Engineer: A cysteine lies among the strands at the heart of this site, on a serine acetyltransferase from Chitinophagaceae.

The target sequence is MEIPWKIEAGKGLRVYHGQALVINPGTVIGANCTLRQSTTIGNKQSANGAFGEGKSPVIGNNVDVGSNVCIIGDIIVGNNVVIGAGTIVVKDVPDDSVIVGNPARIVRPRTDKLDQSI

The starting design, a 75-residue minibinder, is QSLRYYIDEALRMARELDRNGIFNDEDMREIVRSMIDFLEYVRSSDFYSDEQLLQIYRQFSSYLEQLAAELAAQQ

Computed backbone of the complex, before any changes:
């Protein structure tokens, strides 16, 4: 069976151990992002059930996504965000955040960008 | 297909939690409903491999069990 990924990804996308990585069609991923295994990025089905009328997540630049993360729905993950392993994201995430947990919450600002100064 | 049965199991778990859960936190209810919406999308499409279907089931069933335990602890 075909894996029908239709995503827009910026330059510098890194995928570590891409096993079980599930990315919904229509997902937008910015530059210099990191994805890890067992992470799911999915949309919501529209209220009338029509495929493609729901919106997929939009992920900004320099986003570091941990393993076993779920990002679901019509949401925007800002730039320079770190998403801790096992985090479930169903709401917008502001720029420059480190988020963890279930529900996801900001635990600190991201200030140094960890080797991603450029 | 037998692996789509796992998606149906995850949906059953999520729908039971949505129906029976007493959510004092709107964020938790929104998470459960978002998971239902995504799982319905997965079930209705043929974009996902068998390995991806199984991984979705494992991830979502584990998460739903954690949510159910957290809701029970809030009693």
């Amino acid at each position: 069976m075909e894996i029908p990924w239709k995503i827009e990804a910026g330059k510098g996308l890194r995928v570590y151990h891409g096993q079980a990585l599930v990315i919904n069609p229509g997902t937008v991923i910015g530059a210099n992002c990191t994805l890890r295994q067992s992470t799911t990025i999915g949309n919501k089905q529209s209220a009338n059930g029509a495929f493609g009328e729901g919106k997929s997540p939009v992920i900004g630049n320099n986003v570091d996504v941990g393993s076993n993360v779920c990002i679901i729905g019509d949401i925007i993950v800002g730039n320079n965000v770190v998403i801790g392993a096992g985090t479930i994201v169903v709401k917008d995430v502001p720029d420059d955040s480190v988020i963890v947990g279930n529900p996801a919450r900001i635990v600190r600002p991201r200030t140094d960008k960890l080797d991603q100064s450029i | 297909q037998s692996l789509r049965y796992y998606i149906d199991e995850a949906l059953r778990m999520a729908r039971e939690l949505d129906r029976n859960g007493i959510f004092n936190d709107e964020d938790m209810r929104e998470i459960v409903r978002s998971m239902i919406d995504f799982l319905e999308y997965v079930r209705s499409s043929d974009f996902y491999s068998d390995e991806q279907l199984l991984q979705i089931y494992r991830q979502f069933s584990s998460y739903l069990e954690q949510l159910a335990a957290e809701l029970a602890a809030q009693q």

How do they meet?

Analyst: Every structure here is a prediction, and each verdict on binding is computed from those structures, not measured. The binder's second and third helices lie across the target's Cys70, Ile72 and Ile88, and the loop between them reaches the target's Val22 and Pro25.

Engineer: What does p.Ile31Thr do, in the binder's second helix?

Analyst: Ile31 rests against the target's Val90 and Pro103. The swap is expected to help. Threonine meets the target's Ile88 instead, so a smaller branched side chain may fit more comfortably. This variant becomes the running best.

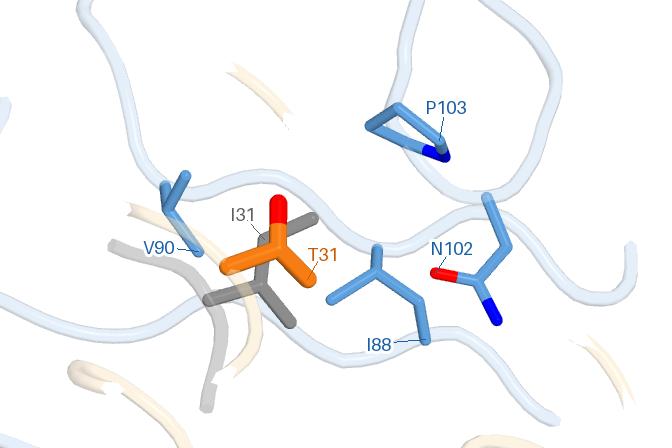
The swap p.Ile31Thr near target Ile88, Val90 and Pro103, with the old side chain gray, the new one orange and target residues blue. Here and below, any dashes link polar atoms that lie close in one sampled model; the text counts only contacts that most of the models share.

Engineer: What about p.Asp27Trp with p.Gln55Met?

Analyst: Asp27 forms a salt bridge with the target's Lys91 and touches its Pro103, while Gln55, in the third helix, meets its Ala20 and Ser38. Predicted binding is weaker, so neither swap stays. Tryptophan spreads over target Val90, Lys91, Pro103 and Ala104 but cannot pair charges, and methionine keeps only Ala20. Either loss could matter.

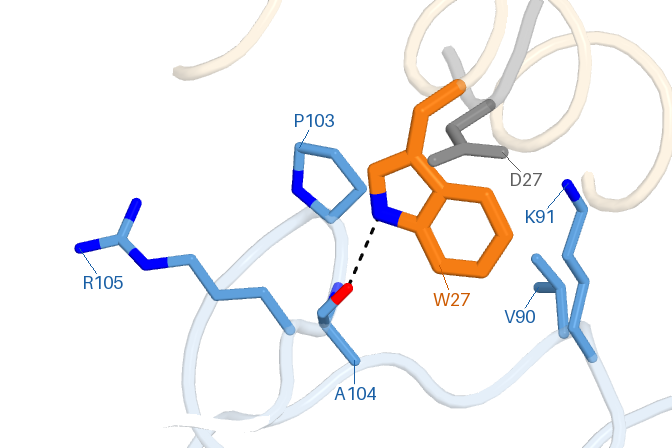
The swap p.Asp27Trp beside target Val90, Lys91, Pro103 and Ala104.

Engineer: And p.Thr31Ser with p.Tyr48Gly?

Analyst: Thr31 touches the target's Ile88, and Tyr48, in the binder's loop, lies on target Val22. The pair is expected to hurt, and is dropped. Serine shifts to target Val90, and glycine makes no lasting contact. Losing the ring may be costly, but the two effects cannot be separated.

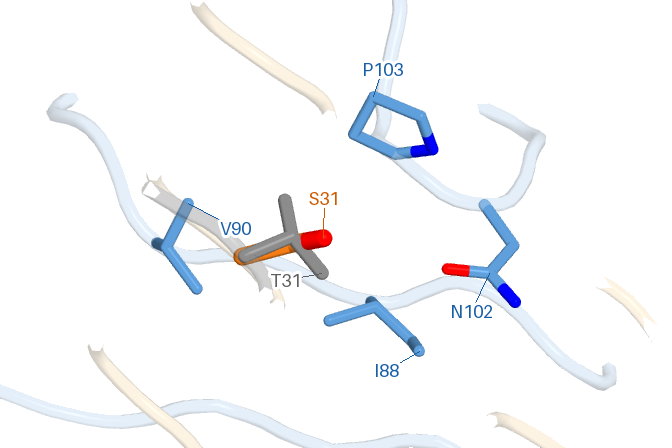
The swap p.Thr31Ser among target Ile88, Val90 and Pro103.

Engineer: How does p.Ser34Ala with p.Tyr63Phe fare?

Analyst: Ser34, in the second helix, hydrogen-bonds to the target's Lys44 and touches its Val90. Tyr63, in the third, covers target Cys70 and Ile88, bonds to the Asn68 backbone, and uses its own backbone to bond with Asn102. This variant is predicted to bind better and becomes the running best. Alanine touches target Ile72 and Val90, while phenylalanine gives up the Asn68 bond, keeps the rest and adds Gly86. Shedding hydroxyls plausibly suits this nonpolar patch, though neither swap can claim the credit alone.

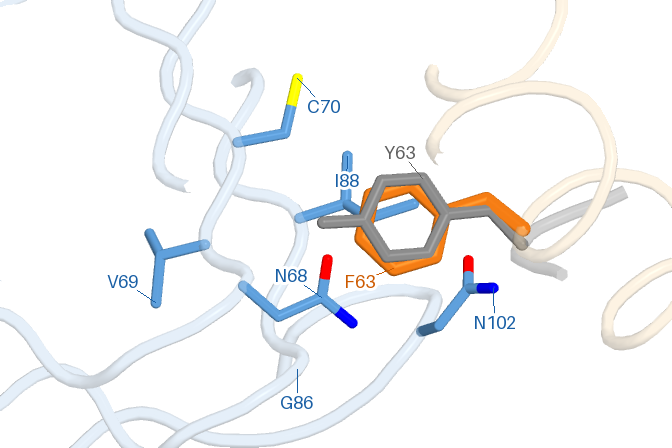
The swap p.Tyr63Phe near target Asn68, Cys70, Gly86 and Ile88.

Engineer: What happens with p.Met28Glu?

Analyst: Met28, early in the second helix, leans on the target's Pro103. Predicted binding is reduced, so methionine stays. Glutamate still reaches the proline, but the binder loses Glu30's salt bridge to target Lys91 and Gln66's bond to target Asn102. A polar tip probably suits the proline ring less well.

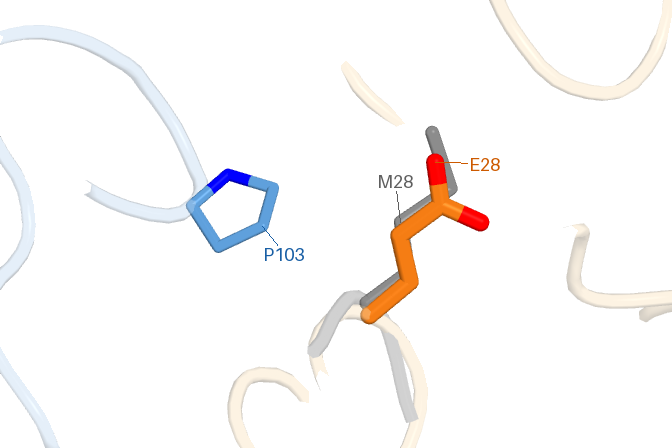
The swap p.Met28Glu against target Pro103.

Engineer: And p.Gln59Ile, in the third helix?

Analyst: Gln59 hydrogen-bonds to the target's Thr40 and Asn68 and to the backbone of its Ser38 and Val69. The swap is expected to reduce affinity sharply, and is discarded. Isoleucine only grazes target Ser38, Thr40 and Cys70, and the binder's Phe63 slips off Cys70 and Gly86. Without an amide, those polar target groups are probably left wanting a partner.

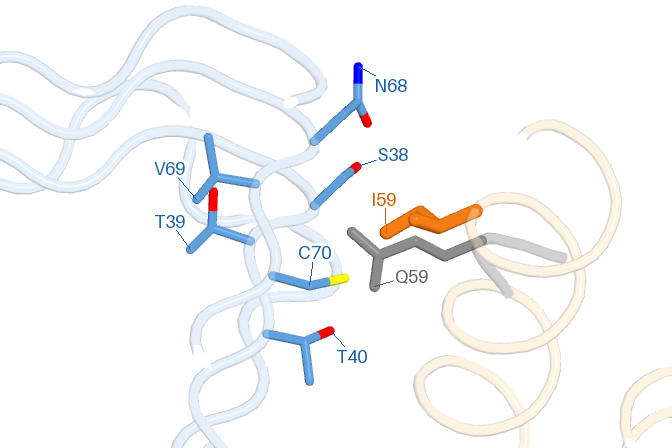
The swap p.Gln59Ile facing target Ser38, Thr40, Asn68 and Val69.

Engineer: What of p.Phe38Gln with p.Leu67Lys?

Analyst: The binder's Phe38, in the second helix, covers target Thr40, Gly42 and Ile72, and Leu67, in the third, touches target Asn102. Predicted binding is far weaker, and the running best stands. The binder has no reliable placement, so new contacts cannot be read. Making both side chains polar may remove essential packing.

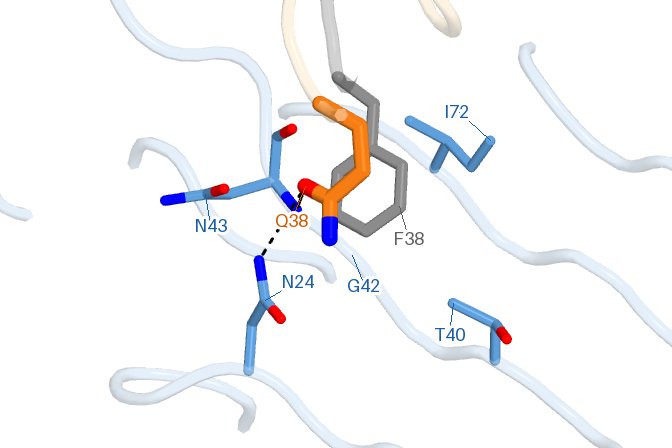
The swap p.Phe38Gln with target Thr40, Gly42 and Ile72.

Engineer: Does p.Ser44Ala matter?

Analyst: The binder's Ser44, at the end of the second helix, has no consistent contact with the target. Predicted binding is essentially unchanged. Alanine makes none either, which probably explains the indifference, and serine stays.

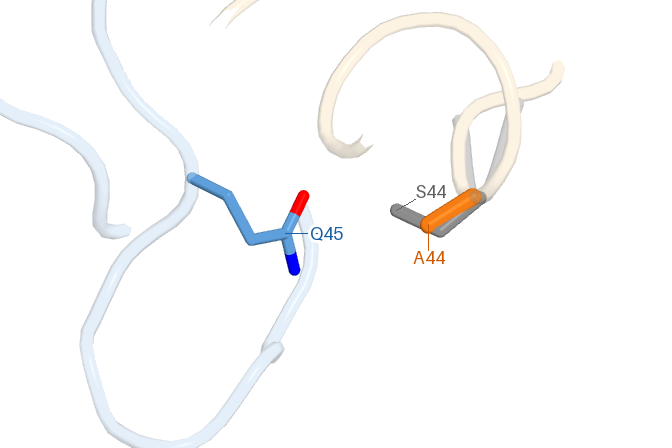
The swap p.Ser44Ala near target Gln45.

Engineer: And p.Asp37Gly, in the same helix?

Analyst: Asp37 only brushes the target's Lys44 and Gln45. The variant is predicted to bind about as well as the running best. Glycine is similarly marginal there, suggesting that the acid contributes little despite the nearby lysine. The swap is not carried forward.

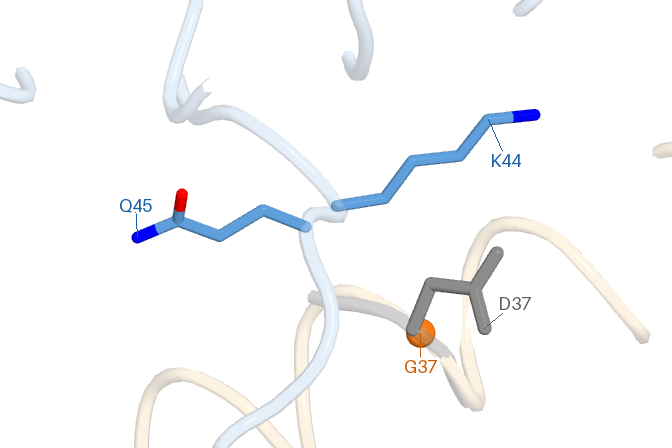
The swap p.Asp37Gly beside target Lys44 and Gln45.

Engineer: How about p.Phe47Leu with p.Phe63Met?

Analyst: Phe47, in the loop, sits against the target's Trp5 and Pro25, and Phe63 against its Cys70, Gly86 and Ile88. Together the swaps are expected to hurt, so both rings remain. Leucine loses touch with the target, and methionine keeps Cys70 and Ile88 but misses Gly86. Flat rings may cover these surfaces better, though the cost could come from either position.

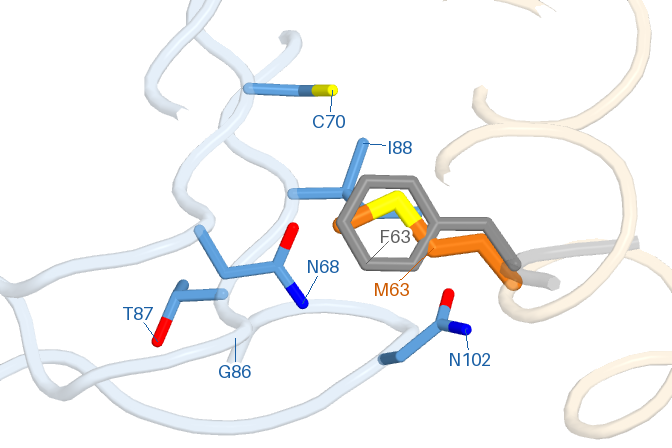
The swap p.Phe63Met over target Cys70, Gly86 and Ile88.

Engineer: What does p.Met28Gln do?

Analyst: Met28 again starts on the target's Pro103. This variant is predicted to bind worse and is set aside. Glutamine keeps that contact, so the contacts alone do not explain the result. Taken with glutamate, it suggests a preference for a nonpolar side chain, beyond simply avoiding charge.

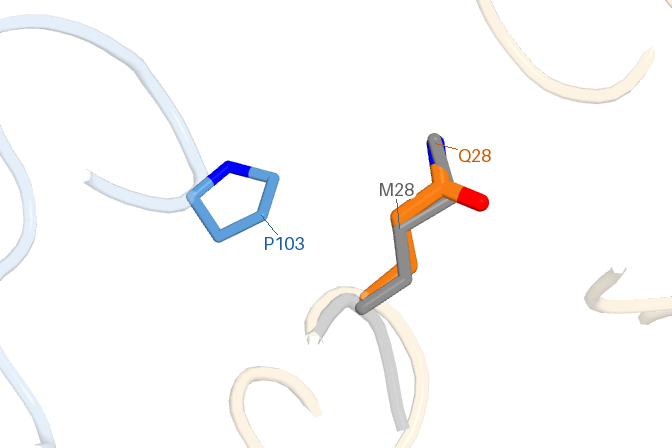
The swap p.Met28Gln against target Pro103.

Engineer: And p.Glu30Lys?

Analyst: Glu30, in the second helix, forms a salt bridge with the target's Lys91. Predicted binding is weaker, and glutamate stays. The new lysine hardly reaches target Val90 or Lys91. Replacing an attractive pair with like charges is the likely cause.

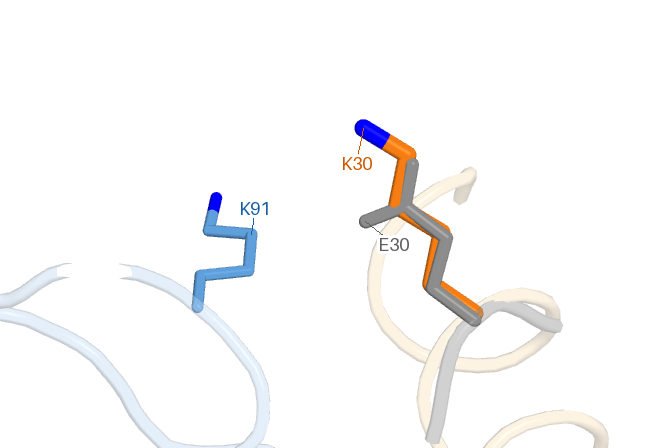
The swap p.Glu30Lys next to target Lys91.

Engineer: What about p.Phe38Leu with p.Gln55Arg?

Analyst: Phe38 spans the target's Thr40, Gly42 and Ile72, and Gln55 touches its Ala20. The pair is expected to reduce affinity greatly, and neither is kept. Leucine loses Thr40, arginine still meets Ala20, and the binder's Phe63 loses its backbone bond to target Asn102. Thinner coverage at position 38 may be responsible, but so may the bulky new charge.

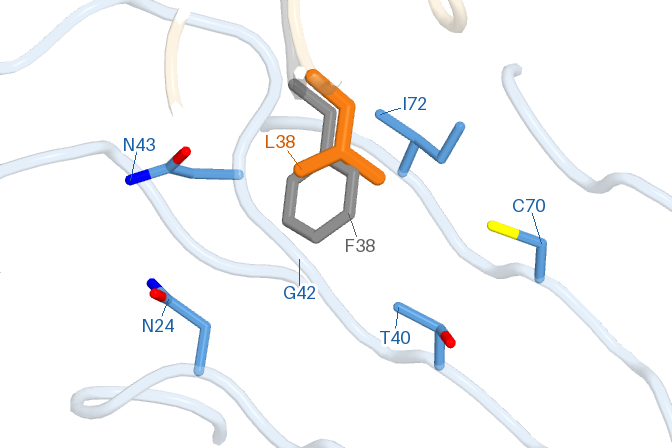
The swap p.Phe38Leu over target Thr40, Gly42 and Ile72.

Engineer: And p.Tyr48Gln with p.Phe63Asn?

Analyst: Tyr48 lies on the target's Val22 and hydrogen-bonds to its Asn24, while Phe63 covers its Cys70, Gly86 and Ile88. Predicted binding is much reduced, so the running best holds. Glutamine finds no stable partner, and asparagine retains only Ile88 and the backbone bond to target Asn102. The amides probably cannot replace the rings' nonpolar surface, though each one's share is unknown.

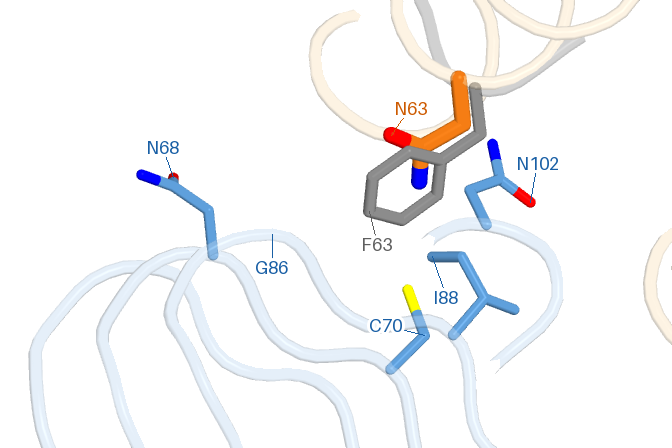
The swap p.Phe63Asn near target Cys70, Gly86, Ile88 and Asn102.

Engineer: How does p.Ala34Leu with p.Gln59Lys fare?

Analyst: Ala34 fits against the target's Ile72 and Val90, and Gln59 bonds to its Ser38, Thr40, Asn68 and Val69. This variant is predicted to bind far worse and is dropped. No trustworthy arrangement of the complex emerges. Leucine may crowd the helix off the surface, and lysine, unlike glutamine, cannot accept hydrogen bonds through its side chain. Either could be enough.

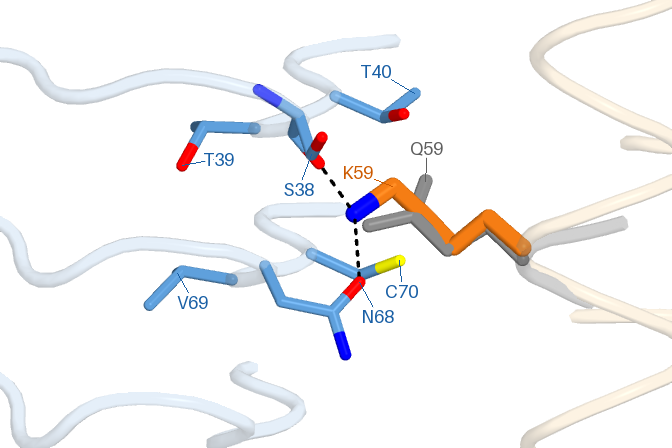
The swap p.Gln59Lys with target Ser38, Thr40, Asn68 and Val69.

Engineer: What happens with p.Met35Thr?

Analyst: Met35 reaches from the second helix to the target's Ile88. The swap is expected to hurt, so methionine remains. Threonine merely skims target Ile72, while the binder's Thr31 and Ala34 lose target Val90 and Ile72, respectively. It seems too short to fill the space.

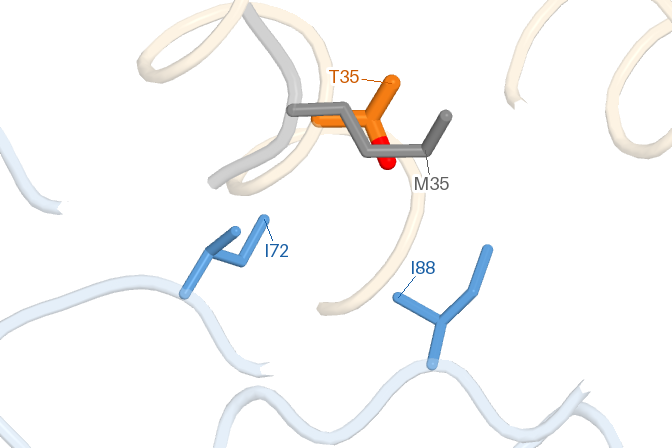
The swap p.Met35Thr beside target Ile72 and Ile88.

Engineer: And p.Glu70Gln?

Analyst: The binder's Glu70, late in the third helix, scarcely touches target Asn102 and Pro103. Predicted binding is improved, and this becomes the running best. Glutamine hydrogen-bonds to the Asn102 backbone, plausibly because an amide can donate to a carbonyl where a carboxylate cannot. The binder's Phe38 also gains target Asn43, and its Phe63 gains target Thr87.

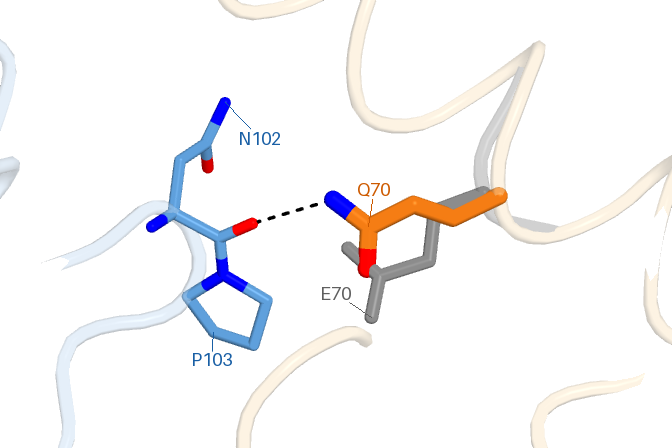
The swap p.Glu70Gln near target Asn102 and Pro103.

Engineer: Which design is best overall?

Analyst: That last variant, carrying p.Ile31Thr, p.Ser34Ala, p.Tyr63Phe and p.Glu70Gln. It is predicted to bind far better than the start, with a confidently modelled interface.

Its sequence is QSLRYYIDEALRMARELDRNGIFNDEDMRETVRAMIDFLEYVRSSDFYSDEQLLQIYRQFSSFLEQLAAQLAAQQ

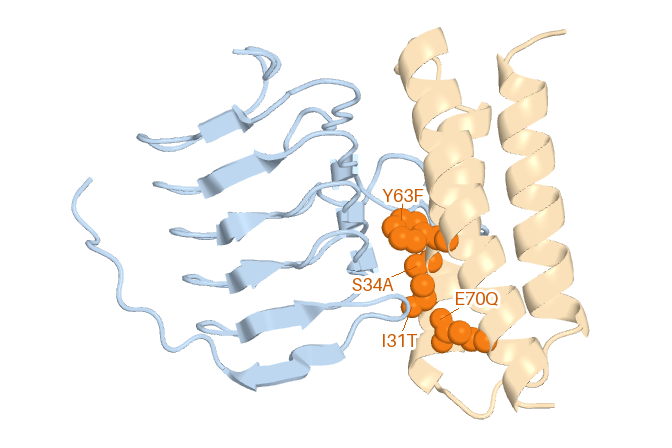
The whole final complex, with the target pale blue, the binder pale orange and side chains that differ from the start as orange spheres.

Engineer: So what does this target want from a binder?

Analyst: At the centre, the predictions favor glutamine at binder position 59, bonding to target Ser38, Thr40, Asn68 and Val69, flanked by phenylalanines at 38 and 63 over target Ile72, Cys70 and Ile88. They also favor loop rings at 47 and 48 for target Pro25 and Val22, although the evidence for all these rings comes from paired swaps.

Along the binder's second helix, they favor methionines at 28 and 35 for target Pro103 and Ile88, threonine at 31 and, less certainly, alanine at 34. At the rim, they favor acids at 30 and probably 27 facing target Lys91, and an amide at 70 for the target's Asn102 backbone. Binder positions 37 and 44 tolerate the swaps tried. The predictions argue against removing the amide at 59, replacing the rings, shortening 35, making 28 polar, or placing a positive charge opposite the target's Lys91.